The target is a DUF2141 domain-containing protein from Alphaproteobacteria, possibly just one domain of it: MKIRVITLTILFLLSIRDLHAGKIKIMITNIQEEKGTIHYGVYNSAENFPKEKGKIYGGYMNVSEVIKNGLVISNLDEAYYAVAVYHDKNLNNQFDSFFSIPTESYGFSKNAPVFLGPPKFEDASFFVGESEEVELKIELR

The starting binder is an antibody Fv: VH: EVQLVQSGAEVKKPGESLRISCKGSGYDFTLRRISWVRQMPGKGLEWMGRINPKSSGKNYSPSFQGHVTLSADKSISTAYLQWSSLKASDTAIYYCARSARGFPSYFDSWGQGTLVTVSS VL: DIQMTQSPSSLSASVGDRVTITCRASQSIFQQLNWYQQKPGKAPKLLIYAASSLASGVPSRFSGRLSGTDFTLTISSLQPEDFATYYCQQGLDDVFTFGQGTKVEIK

Folding the sequences together gives this model.
């Protein structure tokens, strides 16, 4: 009894790795000019999508860096994700007000349709597996 | 409020074993990885490894692989850092740090640190 | 594997000065670079994640930028509470690494 329990415990402790190597690689197309910044937000639920307070990750990069390297988000858990981007003219970094009367180029993962408002999370969402790299093209509109 | 509360300072001799703890509160402990970070006296920060409390999965820095063991007890929301045989060079402050939601790559909350002194 | 070279190792500045700290990665890490502030005897505190995104509650005088593998942390107008040691940290893969730190001291 005791010997089996000890052996099992040792094997358990030595054999388990943390699997969290999910990755999203985003290529942004239809960039009209190379000046300014690309702002992006990553979401993992429909709650508050695509509002600022609903994002779990995000930031901005110069358009030149985005063209050269794309956007890469790594070390993701297995889940459904959605991505929203816009090309600057900095509207106080507020996605919510931007969607009321959009004046700058924007895009969503899966090029989810935008009609009279932002898309539903379900239309923009895609699955990322434990060690999966998902490559997306997001077309600015 | 999110808190990571670490066990108290330790004074040990070379060759002794030690386990120090990090108790998380104010969030679902199983949804966030815990990393351990060493800071030797007068030196910078060194990432030691990470544990996922949900799966017990672990990743170690090559510098610490085989020297320390990470574990967690999710029933009491506690992560552990353990040595089977301490060295004098293990004298340092050890921090636990919580990964951001969905992204283990940055640490949004830190414990207060545990001073471990190893001397003969 | 991924080395983070931070410069300078220390600097002296006065309240109100503009301060810039640089961190260089040994290979491309995209935007996967974070900045932490550590005061003596205290735990580190997250300042910036994803190269340029301010953590919650961090004053707007802090900013981060990237160009290729070069990352900068800027404090636009140094305040008395900003005298601390600053660390960059790469988070691209399974093994994270810190820069060696930059101590910002009062002049």
């Amino acid at each position: 009894m005791k010997i089996r329990v000890i052996t099992l415990t040792i094997l358990f402790l030595l054999s388990i790795r943390d699997l969290h190597a999910g990755k999203i690689k985003i290529m942004i197309t239809n960039i009209q000019e190379e000046k300014g910044t690309i702002h992006y937000g990553v979401y993992n639920s429909a709650e508050n999508f695509p509002k600022e307070k609903g994002k779990i990750y995000g930031g901005y990069m110069n358009v030149s860096e985005v063209i050269k390297n794309g956007l890469v988000i790594s070390n993701l858990d297995e889940a459904y994700y959605a991505v929203a981007v816009y090309h600057d003219k900095n509207l106080n970094n507020q996605f919510d007000s931007f969607f009321s009367i959009p004046t700058e180029s924007y895009g969503f993962s899966k090029n989810a349709p935008v009609f009279l408002g932002p898309p539903k999370f379900e239309d923009a969402s895609f699955f990322v597996g434990e060690s999966e790299e998902v490559e997306l093209k997001i077309e600015l509109r | 409020e999110v808190q990571l509360v670490q066990s108290g300072a330790e004074v040990k001799k070379p060759g002794e074993s030690l386990r120090i703890s990090c108790k998380g509160s104010g969030y679902d402990f199983t949804l966030r990885r815990i990393s351990w970070v060493r800071q030797m006296p007068g030196k910078g920060l060194e990432w030691m490894g990470r544990i996922n409390p949900k799966s017990s999965g672990k990743n170690y820095s090559p510098s610490f692989q085989g020297h320390v063991t990470l574990s967690a007890d999710k029933s009491i929301s506690t992560a552990y850092l353990q040595w089977s045989s301490l060295k004098a060079s293990d004298t340092a402050i050890y921090y636990c740090a919580r990964s951001a939601r969905g992204f283990p790559s940055y640490f949004d909350s830190w414990g207060q640190g545990t001073l471990v002194t190893v001397s003969s | 594997d991924i080395q983070m070279t931070q410069s300078p190792s220390s600097l002296s500045a006065s309240v109100g000065d503009r301060v810039t700290i640089t961190c260089r990665a040994s290979q491309s890490i995209f935007q996967q670079l974070n900045w932490y502030q550590q005061k003596p005897g205290k735990a580190p505190k997250l300042l910036i994640y994803a190269a340029s995104s301010l953590a919650s509650g961090v004053p707007s005088r802090f900013s981060g930028r990237l160009s290729g593998t070069d990352f900068t942390l800027t404090i636009s107008s140094l305040q008395p509470e900003d005298f601390a040691t600053y660390y960059c940290q790469q988070g691209l893969d399974d093994v994270f690494t810190f820069g060696q730190g930059t101590k910002v001291e009062i002049k």

Residues are numbered sequentially along each chain. H: and L: mark the antibody's heavy and light chains, and target residues have no prefix.

At the start, CDR-H3 lies against the target's strand residues Ile56, Tyr57, Ile73 and Leu76. The light chain meets Met61 and the stretch from Val72 to Asn75, while heavy-chain arginines form salt bridges with Asp18 and Asp77 in nearby loops.

All structures and binding outcomes here are computed, not measured. Each variant is compared with its parent, the best design so far.

## Variant 1: H:Phe103

We try valine in place of H:Phe103, in CDR-H3. Predicted verdict: a gain. The phenylalanine touches Ile56, Tyr57, Ile73 and Leu76, whereas valine keeps only Tyr57. Elsewhere, L:Gln31 picks up a hydrogen bond to Tyr40. Reduced packing hardly explains an improvement, though a compact side chain may let the two surfaces settle together more easily. This becomes the parent.

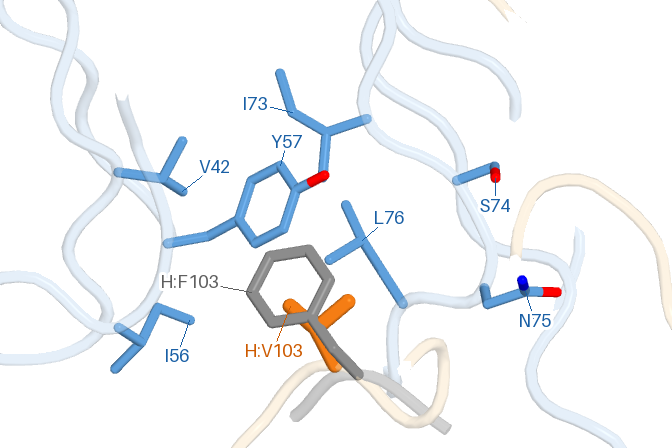
Valine in place of H:Phe103 near Ile56, Tyr57, Ile73 and Leu76, with the old side chain gray, the new one orange and target residues blue. Here and below, any dashes link polar atoms that lie close in one sampled model; some don't hold up in repeat predictions, and the text doesn't count them.

## Variant 2: H:Tyr106 and L:Ala50

With arginine in place of H:Tyr106 and methionine in place of L:Ala50, predicted affinity is far lower than the parent's. Both original residues, in CDR-H3 and CDR-L2, rest against Tyr57. Arginine trades that contact for a hydrogen bond to the Ile56 backbone, and methionine extends to Gly58. The antibody shifts, losing its salt bridges to Asp18. Lost aromatic packing or crowding around Tyr57 could be responsible.

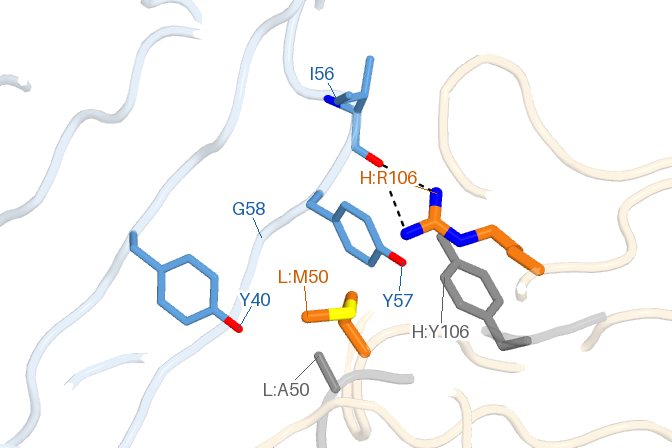
Arginine in place of H:Tyr106 and methionine in place of L:Ala50, with Tyr40, Ile56, Tyr57 and Gly58.

## Variant 3: L:Gln31 and L:Asp94

Asparagine in place of L:Gln31 and valine in place of L:Asp94, versus the parent: stronger in the prediction. In CDR-L1, the shorter amide keeps the Tyr40 hydrogen bond, nestles against that ring, and bonds to the backbone of Gly58 instead of Val72. In CDR-L3, valine gives up a salt bridge to Arg17 and only grazes the target.

H:Arg50 gains a hydrogen bond to Asn75, and H:Gly102 gains backbone bonds to Asp77. The Asp18 salt bridges disappear here too, so they seem dispensable. Both mutations carry forward, their separate contributions unknown.

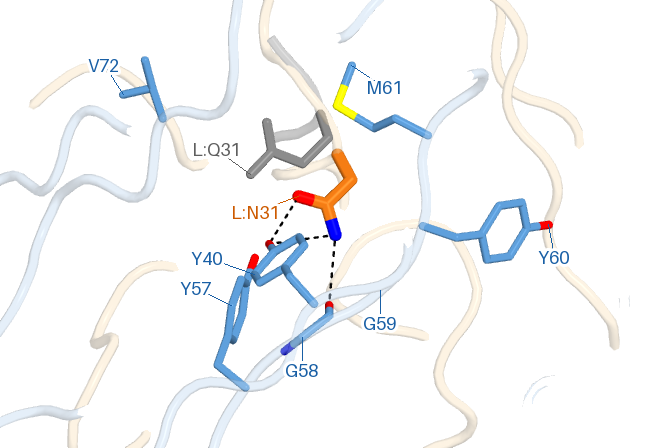
Asparagine in place of L:Gln31, with Tyr40, Gly58 and Val72.

## Variant 4: H:Val103 and H:Ser105

Threonine in place of H:Val103, together with isoleucine in place of H:Ser105, seems to diminish predicted affinity sharply. In this parent, valine reaches Tyr57, Ile73 and Leu76, but threonine holds only Tyr57. Isoleucine leans on Tyr57 and Ser74, where serine made little contact. The H:Arg50 bond to Asn75 and one H:Gly102 bond to Asp77 break. A hydroxyl may suit the hydrophobic patch poorly, or the added bulk may displace CDR-H3.

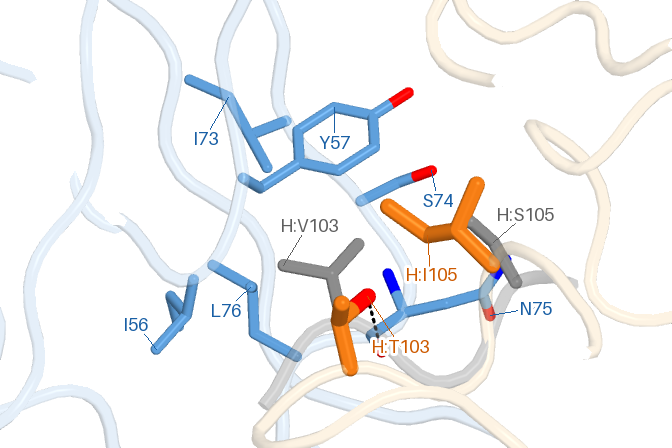
Threonine in place of H:Val103 and isoleucine in place of H:Ser105, with Tyr57, Ile73, Ser74 and Leu76.

## Variant 5: L:Val94 and L:Phe96

Next come threonine in place of L:Val94 and leucine in place of L:Phe96, expected to bind far more loosely than the parent. Threonine adds contact with Arg17 and a hydrogen bond to Asp18. Leucine, however, scarcely reaches Asn75, which the phenylalanine ring lay against, and CDR-H3 loses contacts with Ile73 and Asp77. The ring may help support this part of the interface, although the pair cannot show that conclusively.

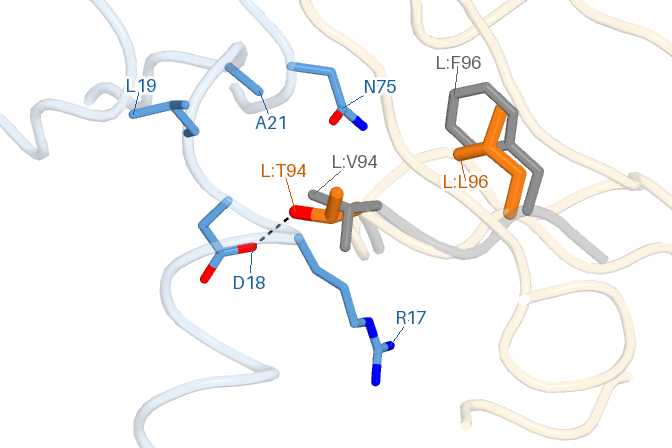
Threonine in place of L:Val94 and leucine in place of L:Phe96, with Arg17, Asp18 and Asn75.

## Variant 6: H:Gly102 and L:Leu92

We try phenylalanine in place of both H:Gly102 and L:Leu92. Predicted verdict: a gain. H:Phe102 keeps glycine's backbone hydrogen bonds to Asp77 and Tyr81 while laying a ring against Asn44, Ile56, Ala79 and Tyr81. L:Phe92 covers Val72 and Ser74, retaining the backbone bond to Asn75 but not the one to Ser74. H:Ser55 also finds Glu130.

Either ring could help by burying more surface while preserving most of the backbone bonding. This is the new parent.

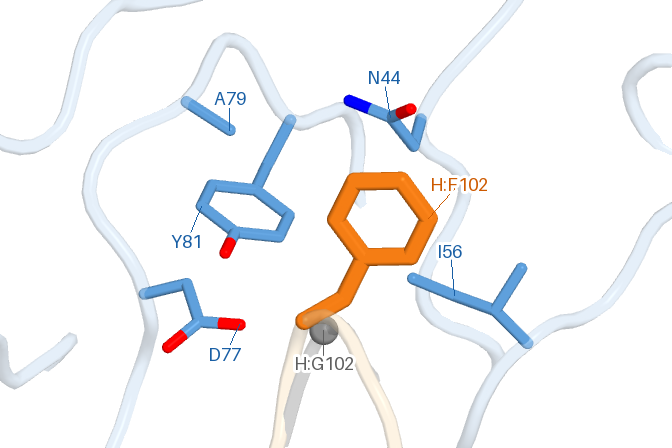
Phenylalanine in place of H:Gly102, with Asn44, Ile56, Asp77, Ala79 and Tyr81.

## Variant 7: H:Gly57 and L:Ser52

With tyrosine in place of H:Gly57 and isoleucine in place of L:Ser52, computed affinity is about the same as the parent's. The CDR-H2 tyrosine settles on His20, which glycine only brushed, and the CDR-L2 isoleucine meets Tyr60 as serine did. The H:Ser55 bond to Glu130 is lost. Extra bulk seems tolerated here without net benefit, and the parent stays.

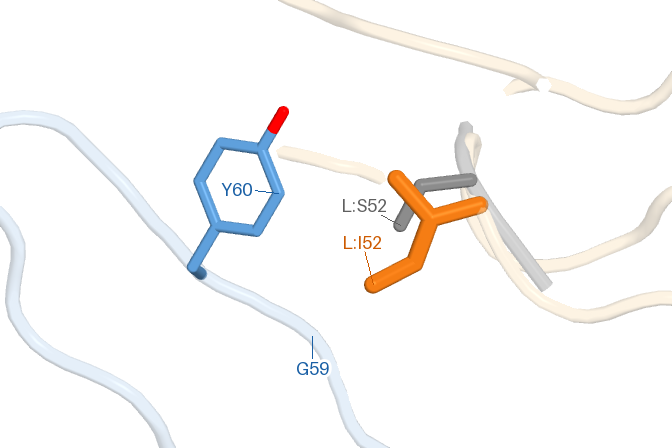
Isoleucine in place of L:Ser52, with Gly59 and Tyr60.

## Variant 8: H:Ser55

Threonine in place of H:Ser55, versus the parent: equivalent in the prediction. Both CDR-H2 hydroxyls hydrogen bond to Glu130. Threonine also presses against that residue, but one extra methyl group apparently buries too little to matter. Serine stays.

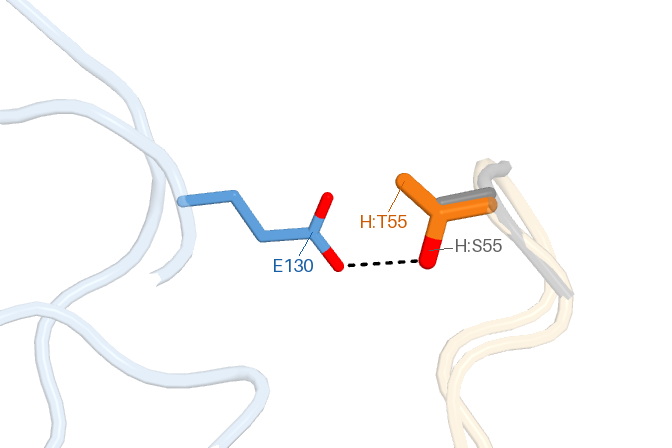
Threonine in place of H:Ser55, beside Glu130.

## Variant 9: H:Arg50 and H:Pro104

Serine in place of H:Arg50, with alanine in place of H:Pro104, seems to leave predicted affinity intact. Serine loses arginine's hydrogen bond to Asn75. Alanine gives up proline's packing along Asn75, Leu76 and Asp77, but makes a backbone-to-backbone bond with Asn75; unlike proline, it has a backbone NH to offer. H:Arg33 also bonds to the Leu76 backbone. These exchanges may balance out, and the parent stands.

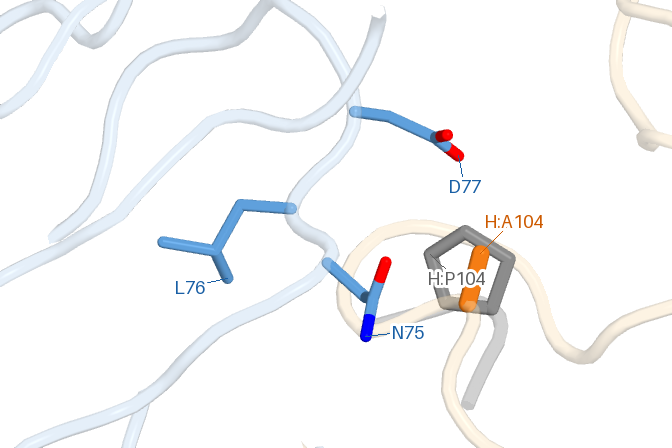
Alanine in place of H:Pro104, with Asn75, Leu76 and Asp77.

## Variant 10: L:Tyr49 and L:Ser52

Now come phenylalanine in place of L:Tyr49 and threonine in place of L:Ser52, probably indistinguishable from the parent in modelled binding. The framework ring at L:49 still rests on Tyr57, suggesting its hydroxyl is unnecessary. Threonine maintains the Tyr60 contact, although L:Leu66 loses its own. Neither mutation is kept.

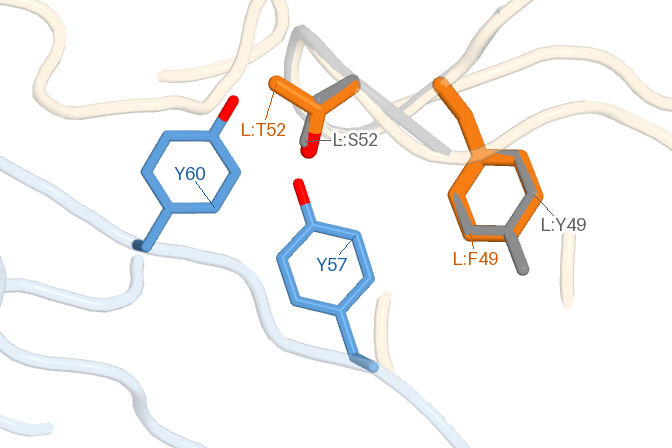
Phenylalanine in place of L:Tyr49 and threonine in place of L:Ser52, with Tyr57 and Tyr60.

## Variant 11: H:Phe102 and L:Phe30

We try glycine in place of H:Phe102 and histidine in place of L:Phe30. Predicted verdict: a loss. Glycine preserves the backbone bonds but leaves the patch around Ile56, Ala79 and Tyr81 without its ring. In CDR-L1, histidine keeps phenylalanine's contacts with Met61, Asn69, Leu71 and Val72, adding a bond to the Val72 backbone. The missing H:102 ring is the likelier cause, though histidine's polarity could also cost something.

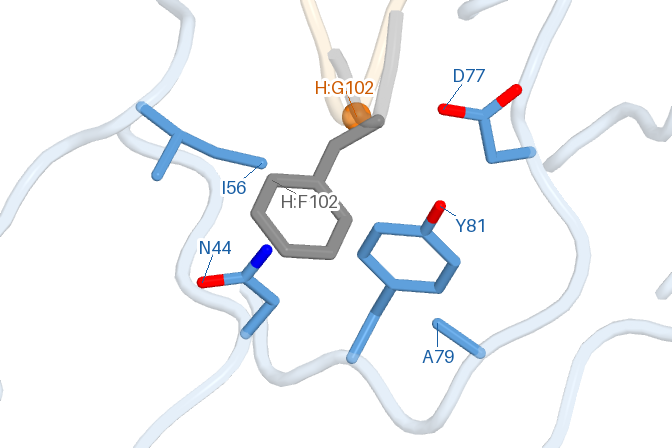
Glycine in place of H:Phe102, with Asn44, Ile56, Asp77, Ala79 and Tyr81.

## Variant 12: L:Phe30 and L:Phe92

With proline in place of L:Phe30 and glutamate in place of L:Phe92, predicted affinity is far lower than the parent's. Proline has no stable contact where the ring covered Met61, Asn69, Leu71 and Val72. Glutamate only skims Asn75, losing the backbone bond to it and the packing on Val72 and Ser74. Stripping both rings from around Val72 plausibly removes a hydrophobic anchor, for which a charged side chain is a poor substitute.

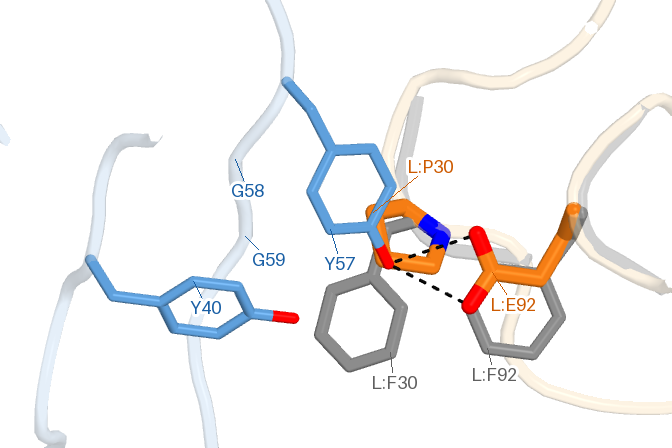
Proline in place of L:Phe30 and glutamate in place of L:Phe92, with the old binder laid onto the new pose and Tyr40, Tyr57, Gly58 and Gly59 drawn.

## Variant 13: H:Ser55

Lysine in place of H:Ser55, versus the parent: equivalent in the prediction. Serine's hydrogen bond to Glu130 gives way to salt bridges with Glu78 and Glu130. The charges match, but pairing them means shedding water and restraining a flexible side chain, which may cancel the benefit. The parent is unchanged.

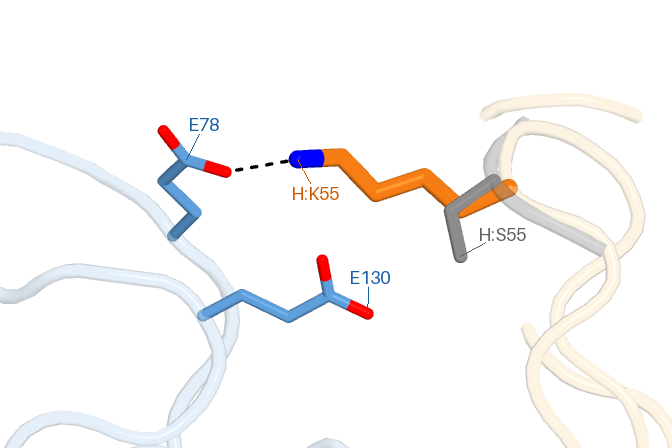
Lysine in place of H:Ser55, with Glu78 and Glu130.

## Variant 14: H:Phe102 and L:Asn31

Glycine in place of H:Phe102, with glutamine in place of L:Asn31, seems to diminish predicted affinity. Glycine again retains the backbone bonds and forfeits the ring's packing. Glutamine stays with Tyr40 but loses the bond to the Gly58 backbone. Both variants that remove H:Phe102 fall behind, which points to that ring, though each carries a second mutation.

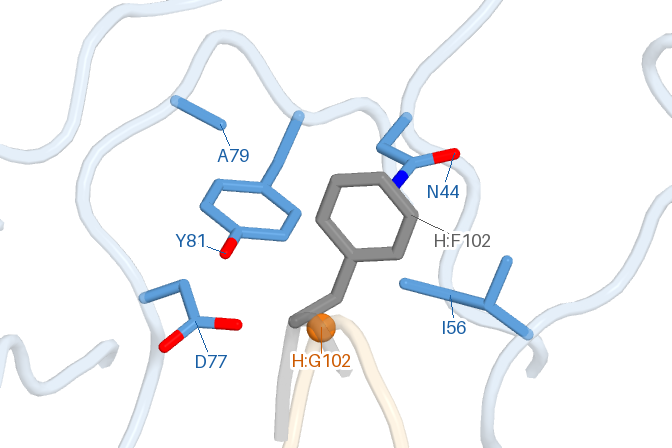
Glycine in place of H:Phe102, with Asn44, Ile56, Asp77, Ala79 and Tyr81.

## What the target wants

The best design overall is variant 6, carrying H:Phe102, H:Val103, L:Asn31, L:Phe92 and L:Val94. It is predicted to bind far better than the start, with a confidently modelled interface.

Its sequence is: VH: EVQLVQSGAEVKKPGESLRISCKGSGYDFTLRRISWVRQMPGKGLEWMGRINPKSSGKNYSPSFQGHVTLSADKSISTAYLQWSSLKASDTAIYYCARSARFVPSYFDSWGQGTLVTVSS VL: DIQMTQSPSSLSASVGDRVTITCRASQSIFNQLNWYQQKPGKAPKLLIYAASSLASGVPSRFSGRLSGTDFTLTISSLQPEDFATYYCQQGFDVVFTFGQGTKVEIK

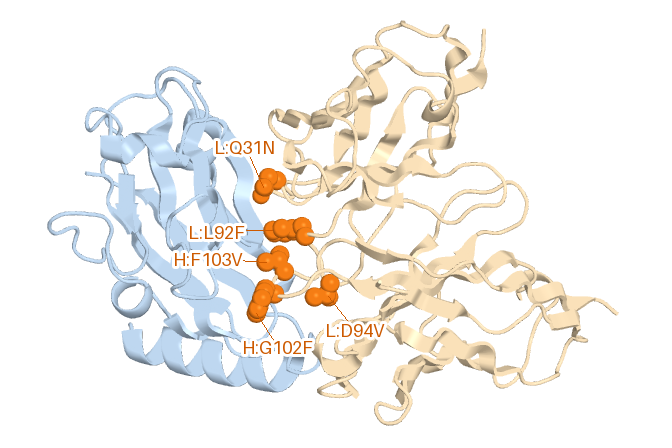
The whole final complex, with the target pale blue, the binder pale orange and side chains that differ from the start as orange spheres.

The predictions favor aromatic rings over the target's strands: H:Phe102 against Ile56, Ala79 and Tyr81, L:Phe30 and L:Phe92 around Val72, and L:Phe96 on Asn75. Beside Tyr57, they favor rings at H:106 and L:49, small residues at L:50 and H:105, and a compact hydrophobic one at H:103. Only the preference for valine over phenylalanine at H:103 is isolated; the others are inferred from paired mutations.

The favored polar contacts include a short amide at L:31, linking Tyr40 and Gly58, and backbone bonds from CDR-L3 to Asn75 and from H:102 to Asp77 and Tyr81. H:55 and L:52 tolerate several side chains, and salt bridges to Arg17, Asp18 or Glu130 appear unnecessary. The predictions argue against crowding Tyr57, or replacing the packed rings of H:102, H:106, L:30, L:92 and L:96 with small or charged residues.